The target is an HTH crp-type domain-containing protein from an unclassified Synechococcus.

Target sequence: MSIQVIDGFIRLSAHHGDQIPETTLALMSPMEGGGFLHPKTCNLQLEALSETTLTIQYGQELISQQDDFLTEWLMALHVVRHPVKAEERLFNLLKLLVYRLGRRTREGCTLSFLLSHSRLAEIIGTTRSTVSRSMGKLRENGFISIEESKGLLTIKD

Starting binder sequence: SKKDENLILNAEVTMKKPTKFPLEELIPLMEKFKKLVIENGPKEGEVVLPGPDGPVTVKLSVRQ

A model of the two together, with the target as the first chain:
């Protein structure tokens, strides 16, 4: 199976009914996409992070395509989760998101959607309240800026 | 057959935030569409799937 985002942003997650919490595997933009093998141990879900159009290709021939898209995301998220301090994990995640899904602006690198603090907490393995405090510290110390009305997050150079 | 093995089906999906779509529900739809294409030749179609956060529009076509 192959996924290509035409417009918008998509979260790919794994779930196993109600028994296993929903787990983020990748985030996708028109800049990234590709083929992957369906896991046998869980179900996959797509979530639009904005109004999104995407294409999904389905066929036997797609199984042989050389694409590391999902593996690269899984490895990147594994590295992001390595630091002991949740604030470090959060900032590393925000840098990864802006690097992969953001764009350069005059103010720095800007992500054009916001994840909830609950979603950020799921991704880095902490609580929503810990994310809220860490976001506050990152803003106070000048590492990030957020325009909630526009849904923009900027990492300052 | 070899012809059936070379079929690549395309689904164009339109979703609104915070719309969720179980990807495993697409697989039976794609297999059903594949059978229609094998029996009747290249076709296009549109299906609206229900979802927990509202309907998802899927446009089906053949790439090959």
């Amino acid at each position: 199976m192959s996924i290509q985002v035409i417009d918008g942003f998509i979260r790919l997650s794994a779930h196993h009914g109600d028994q296993i919490p929903e787990t983020t595997l990748a985030l996708m933009s028109p800049m990234e996409g590709g083929g992957f093998l369906h896991p046998k141990t869980c179900n996959l879900q797509l979530e639009a992070l904005s109004e999104t159009t995407l294409t999904i290709q389905y066929g036997q021939e797609l199984i042989s395509q050389q694409d590391d898209f999902l593996t690269e995301w899984l490895m990147a998220l594994h590295v992001v989760r390595h630091p002991v301090k949740a604030e470090e994990r959060l900032f590393n995640l925000l840098k990864l998101l802006v690097y992969r899904l953001g764009r350069r602006t005059r103010e720095g690198c800007t992500l054009s959607f916001l994840l909830s603090h609950s979603r950020l907490a799921e991704i880095i393995g902490t609580t929503r309240s810990t994310v809220s405090r860490s976001m506050g510290k990152l803003r106070e110390n000048g590492f990030i800026s957020i325009e909630e009305s526009k849904g923009l997050l900027t990492i300052k150079d | 057959s070899k012809k059936d093995e070379n079929l690549i089906l395309n689904a164009e999906v339109t979703m609104k935030k915070p719309t969720k779509f179980p990807l495993e529900e697409l697989i039976p739809l794609m297999e059903k569409f594949k059978k229609l294409v094998i029996e009747n030749g290249p076709k296009e179609g549109e299906v609206v799937l229900p979802g927990p956060d509202g309907p998802v529009t899927v446009k089906l076509s053949v790439r090959q």

All structures and effects here are a structural model's predictions, plausible but untested by experiment.

The first candidate combines A11L, V13A and K17Q. The binder's A11 and V13 make backbone hydrogen bonds with target I56 and L54 respectively, V13 also rests against L54, and K17 grazes target A48. Computed binding goes down sharply. L11 and Q17 gain side-chain contacts, but A13 loses its packing on L54. Lost hydrophobic contact or crowding at position 11 could be responsible.

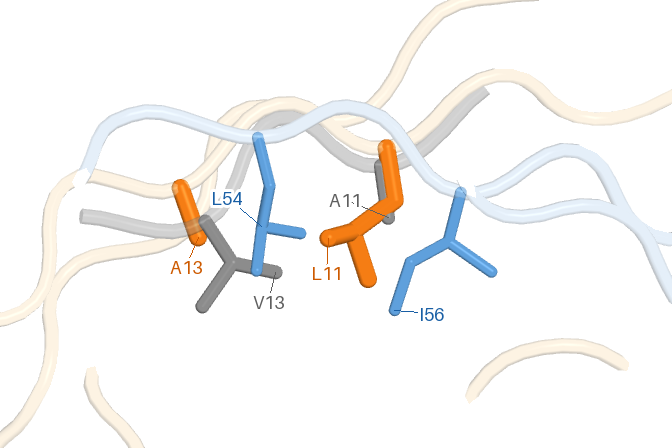
V13A and A11L beside target L54 and I56, with old side chains gray, new ones orange and target residues blue. Here and below, any dashes link polar atoms that lie close in one sampled model; the discussion ignores those that don't recur across predictions.

T19I changes a binder loop residue whose backbone bonds to target A48. Computed binding stays about level. The bond survives, as it needs no particular side chain.

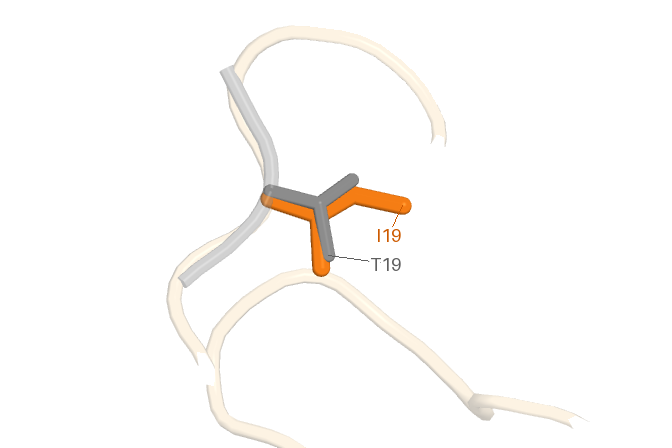
T19I, with no target residue near enough to draw.

Next come L7E, L9A and E24P. On the target, the binder's L7 brushes Y58 and G59, L9 bonds to the Y58 backbone, and E24 lies against N43. The modelled interface deteriorates. These contacts all persist, leaving the cause unclear, though proline lacks a backbone NH and can disturb a helix.

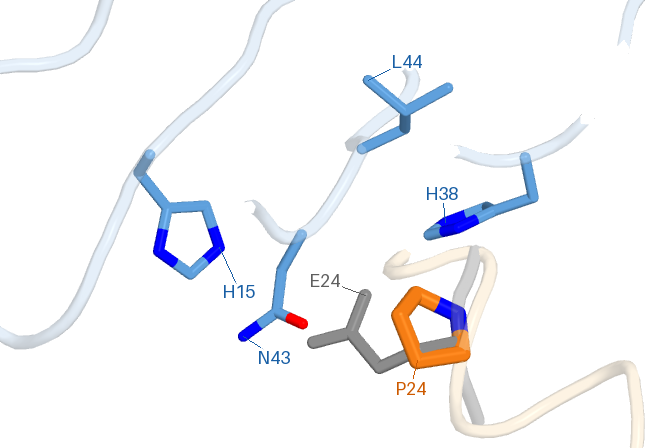
E24P near target H15, H38, N43 and L44.

Q64R alters the binder's terminal residue, which has no lasting target contact. Predicted affinity hardly moves, and arginine finds no steady partner either.

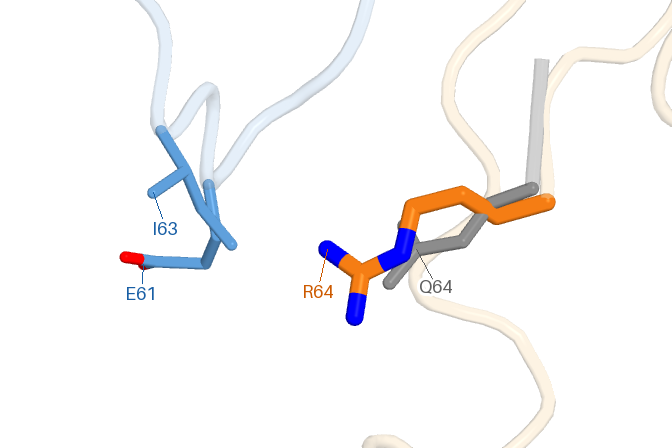
Q64R near target E61 and I63.

Another candidate carries E5R, A11E and F21Y. The binder's E5 skims target Q60, A11 pairs with target I56, and F21 both bonds to and packs against target L46. It is predicted to bind far more weakly. Binder E11 now contacts target Y58, the backbone bonds at positions 9 and 11 vanish, and Y21 no longer packs on L46. The strand pairing seems disrupted, though no single mutation can be blamed.

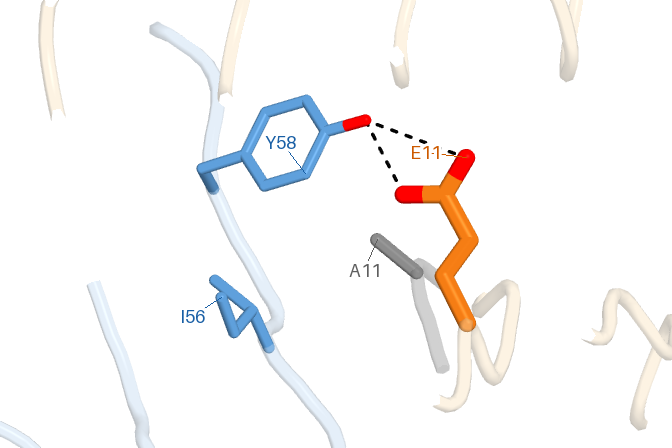
A11E beside target I56 and Y58.

K17E reverses a charge in the binder loop that grazes target A48. This is expected to make little difference. The contact remains marginal, suggesting that charge matters little here.

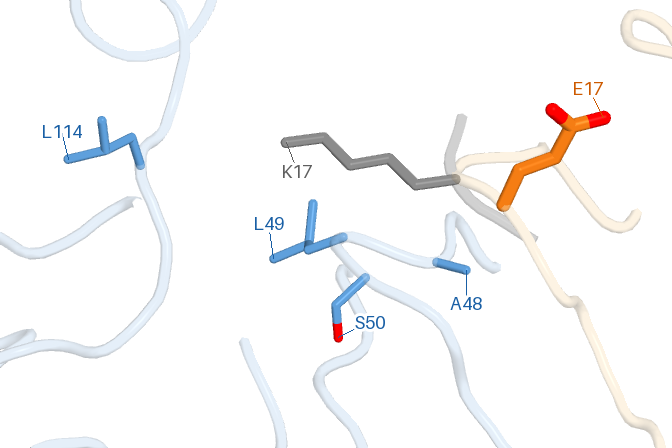
K17E near target A48, L49, S50 and L114.

I8T, E31H and R63K come together. The binder's I8 leans on target L62, E31 packs against and hydrogen bonds to target Y58, and R63 just reaches target Q57. The modelled interface is about as good as before. T8 gives up L62, while histidine takes over glutamate's contacts with Y58, so position 31 apparently needs no negative charge.

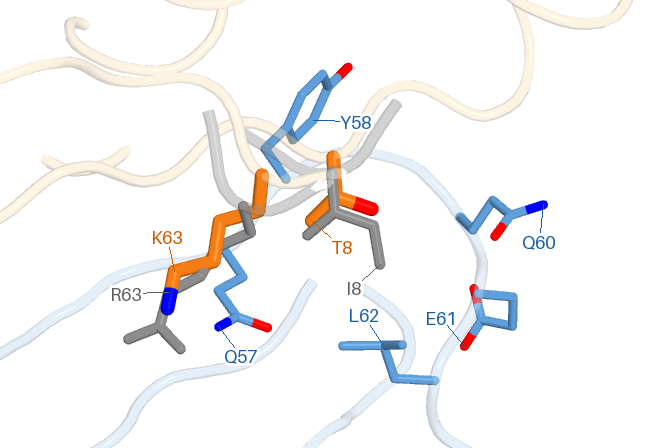
I8T and R63K near target Q57, Y58, Q60, E61 and L62.

L9F and A11Y put rings on binder strand residues paired with target Y58 and I56, while L26I changes a helix residue resting on I56. The combination is expected to reduce affinity. The rings pack on their strand partners, but binder I26 nearly loses I56 and binder I27 loses Y58. The added bulk may push the helix away.

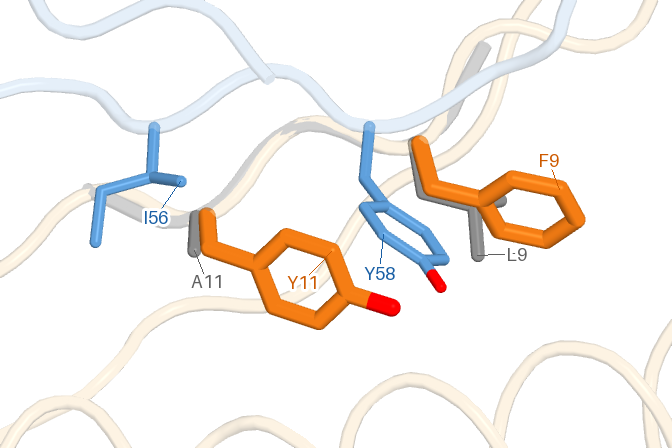
A11Y and L9F beside target I56 and Y58.

M30I replaces a binder helix residue lying against target Y58. Computed binding goes down. Isoleucine still reaches Y58, but neighboring binder E31 loses both its hydrogen bond and its packing there. Methionine's flexible, unbranched chain probably lets the helix settle better around this ring.

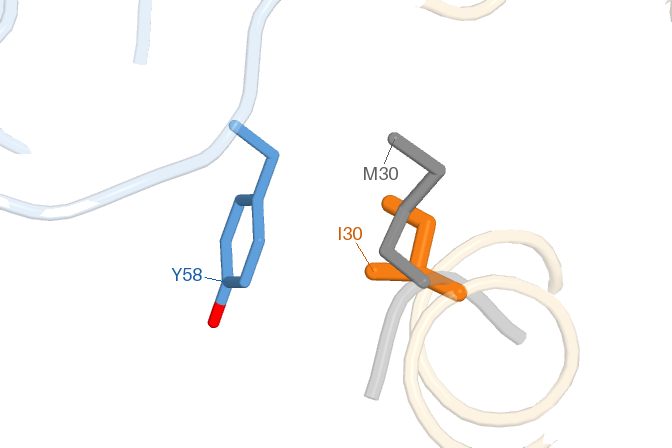
M30I beside target Y58.

The next candidate has E12Q, M15G and L23M. The binder's E12 covers target T53 and T55, M15 packs on target A48, and L23 sits among target M1, F36 and L44. It is predicted to bind more weakly. Q12 keeps its contacts and M23 trades F36 for L46 and I56, but G15 cannot pack on A48, and binder V13 loses its packing on L54. Removing methionine 15 plausibly leaves a hydrophobic gap.

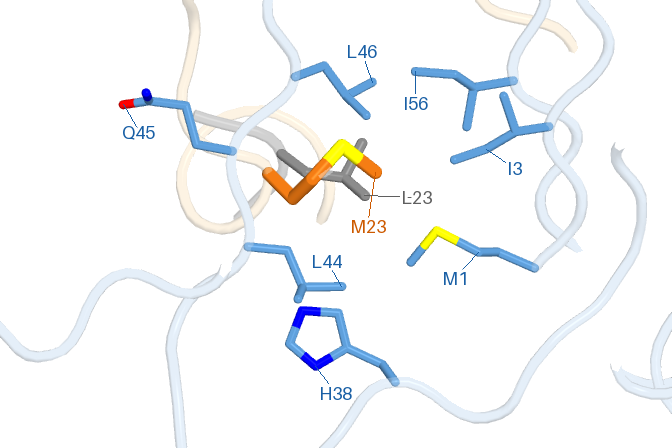
L23M among target M1, I3, H38, L44, Q45, L46 and I56.

E5Y, N6E and A11Q change binder residues that respectively brush target Q60, brush target E61 and pair with target I56. Computed binding drops steeply. The model cannot place this binder reliably, so contacts offer no explanation. Every candidate that enlarges A11 has fared worse, hinting at limited room, although each carries other mutations too.

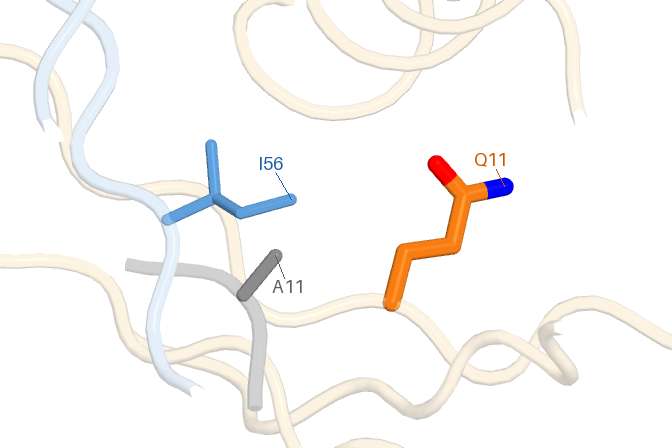
A11Q beside target I56, with the variant laid onto the earlier design's pose.

L9V, E24K and E31D alter the binder's backbone partner for target Y58, its contact with target N43, and its side-chain bond to Y58. Predicted affinity is essentially unchanged. All these contacts remain, although a neutral total can hide opposing effects.

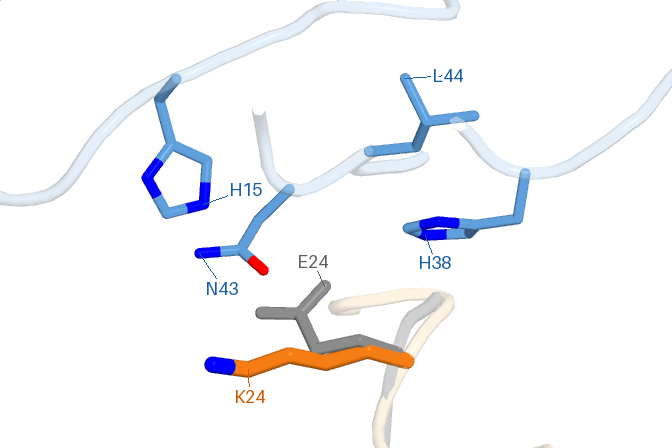
E24K near target H15, H38, N43 and L44.

L9V is then tried alone, at the binder residue whose backbone pairs with target Y58. The modelled interface improves, and this becomes the best design so far. The pairing holds, binder I8 now packs on target Q57, and binder L23 reaches target L46 and I56, though some other contacts lapse. Compact, beta-branched valine favors strands and may steady this one. The previous candidate's other mutations apparently offset that benefit.

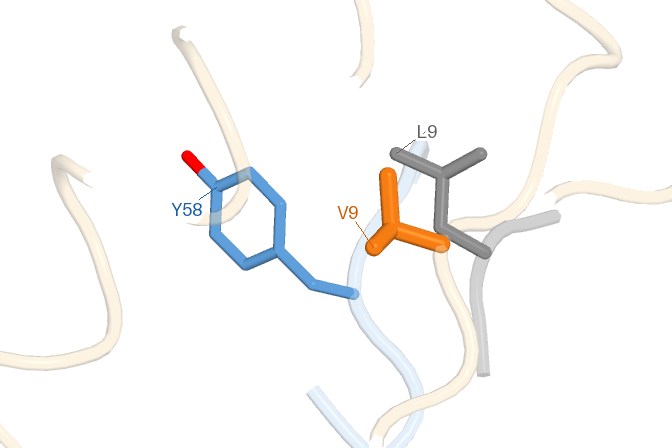
L9V beside target Y58.

V9Y puts a ring at that same binder position opposite target Y58. It is expected to hurt. Tyrosine packs on Y58, but binder M15 and L23 lose packing on target A48 and I56 respectively. As with phenylalanine earlier, a local contact seems to cost fit elsewhere.

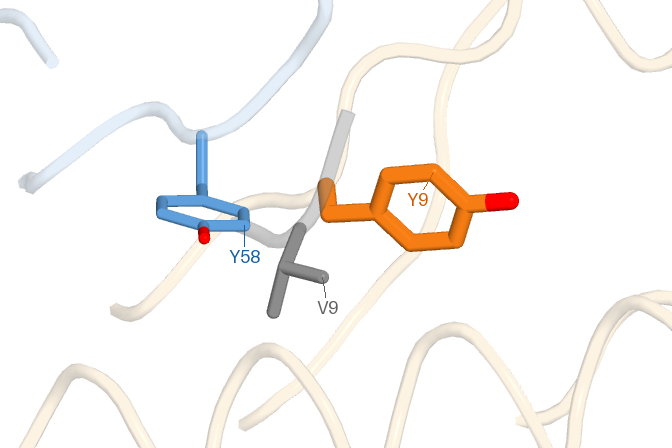
V9Y beside target Y58.

E12M, K20R and P22D follow. In the valine design, binder E12 only skims target T53 and L54, K20 packs on target Q45 and E47 and forms a salt bridge with target E22, and P22 has no steady partner. The candidate is predicted to bind more tightly, and all three mutations join L9V in the best design so far. M12 packs on target T55, R20 keeps the packing without the salt bridge, and D22 hydrogen bonds to target H15 and Q45. Aspartate supplies acceptors that proline lacks, a plausible benefit, but the credit cannot be divided.

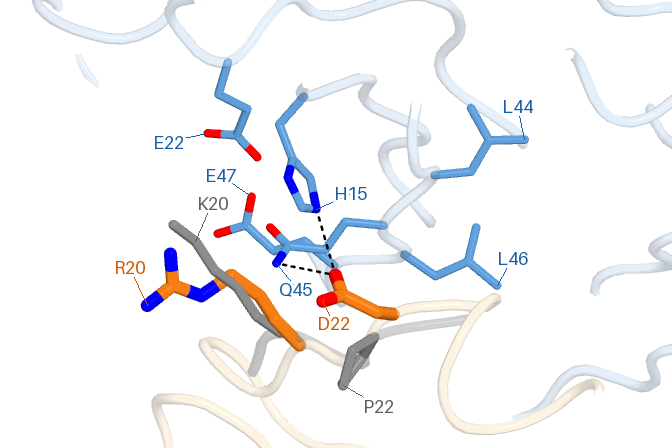
K20R and P22D near target H15, E22, L44, Q45, L46 and E47.

P18G, E24R and M30F are tried on that design. Binder P18 grazes target E47 and A48, E24 bonds to target H38 and the L44 backbone, and M30 packs on target I56 and Y58. The modelled interface deteriorates. G18 gains a backbone bond to A48, R24 shifts its bonds to target P39, C42 and N43, and F30 keeps its partners. The contacts do not clearly explain the loss, though glycine may loosen the loop.

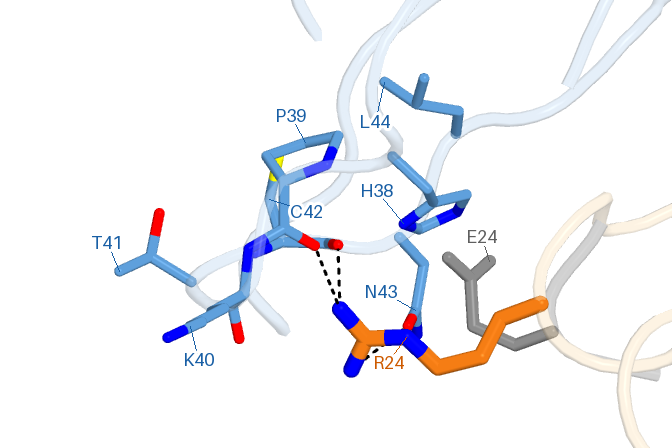
E24R beside target H38, P39, K40, T41, C42, N43 and L44.

M15Q changes the binder residue that packs on target A48 and bonds to the backbone of target T52. The mutation is expected to reduce affinity. Both contacts remain, though binder K16 leaves target E51. A polar amide probably suits this largely hydrophobic spot less well, in keeping with the glycine candidate.

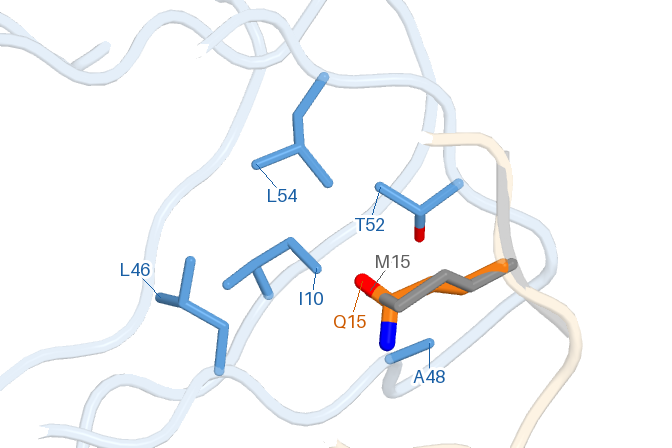
M15Q among target I10, L46, A48, T52 and L54.

E24Q removes the charge from the binder residue that bonds to target H38 and L44 and lies against N43. Computed binding holds roughly steady. Glutamine bonds to N43 instead, so this site seems to accept different polar arrangements.

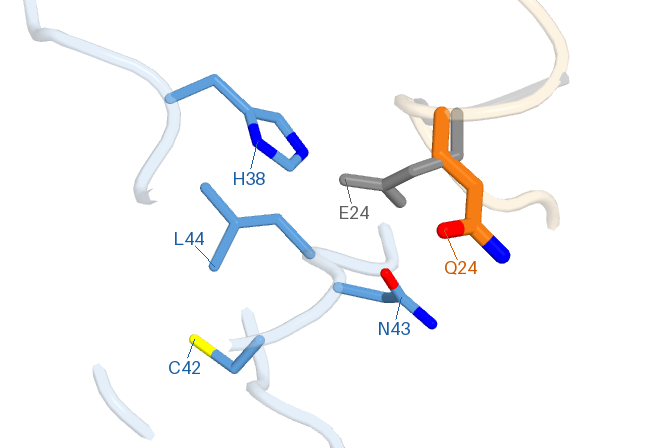
E24Q beside target H38, C42, N43 and L44.

The best design overall carries L9V, E12M, K20R and P22D. It is predicted to bind more tightly than the start, with a confidently modelled interface.

Final binder sequence: SKKDENLIVNAMVTMKKPTRFDLEELIPLMEKFKKLVIENGPKEGEVVLPGPDGPVTVKLSVRQ

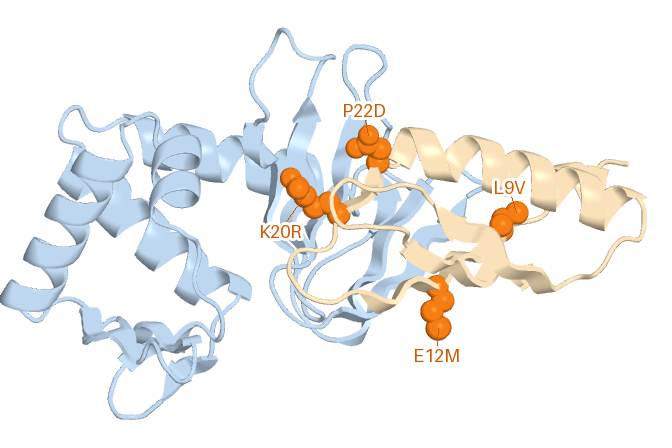
The final complex, with the target pale blue, the binder pale orange and side chains changed from the start as orange spheres.

The predictions favor a binder that pairs backbone to backbone with the target's strands: positions 9, 11, 13 and 15 with target Y58, I56, L54 and T52, and positions 19, 21 and 23 with target A48, L46 and L44. The best single-mutation evidence supports valine at 9, methionine at 15 and methionine at 30, where the helix meets target Y58. Combined mutations suggest keeping alanine at 11 and hydrophobic V13 and F21, while L23 and I27 cover the patch around target M1. Methionine at 12, arginine at 20 and aspartate at 22 are favored as a set. Binder positions 17, 19 and 64 appear tolerant, and 24 accepts glutamine as well as glutamate.

The predictions argue against rings at 9, larger residues at 11, glutamine or glycine at 15, and isoleucine or possibly phenylalanine at 30. An added contact seems worthwhile only if the strands and helix stay seated around it.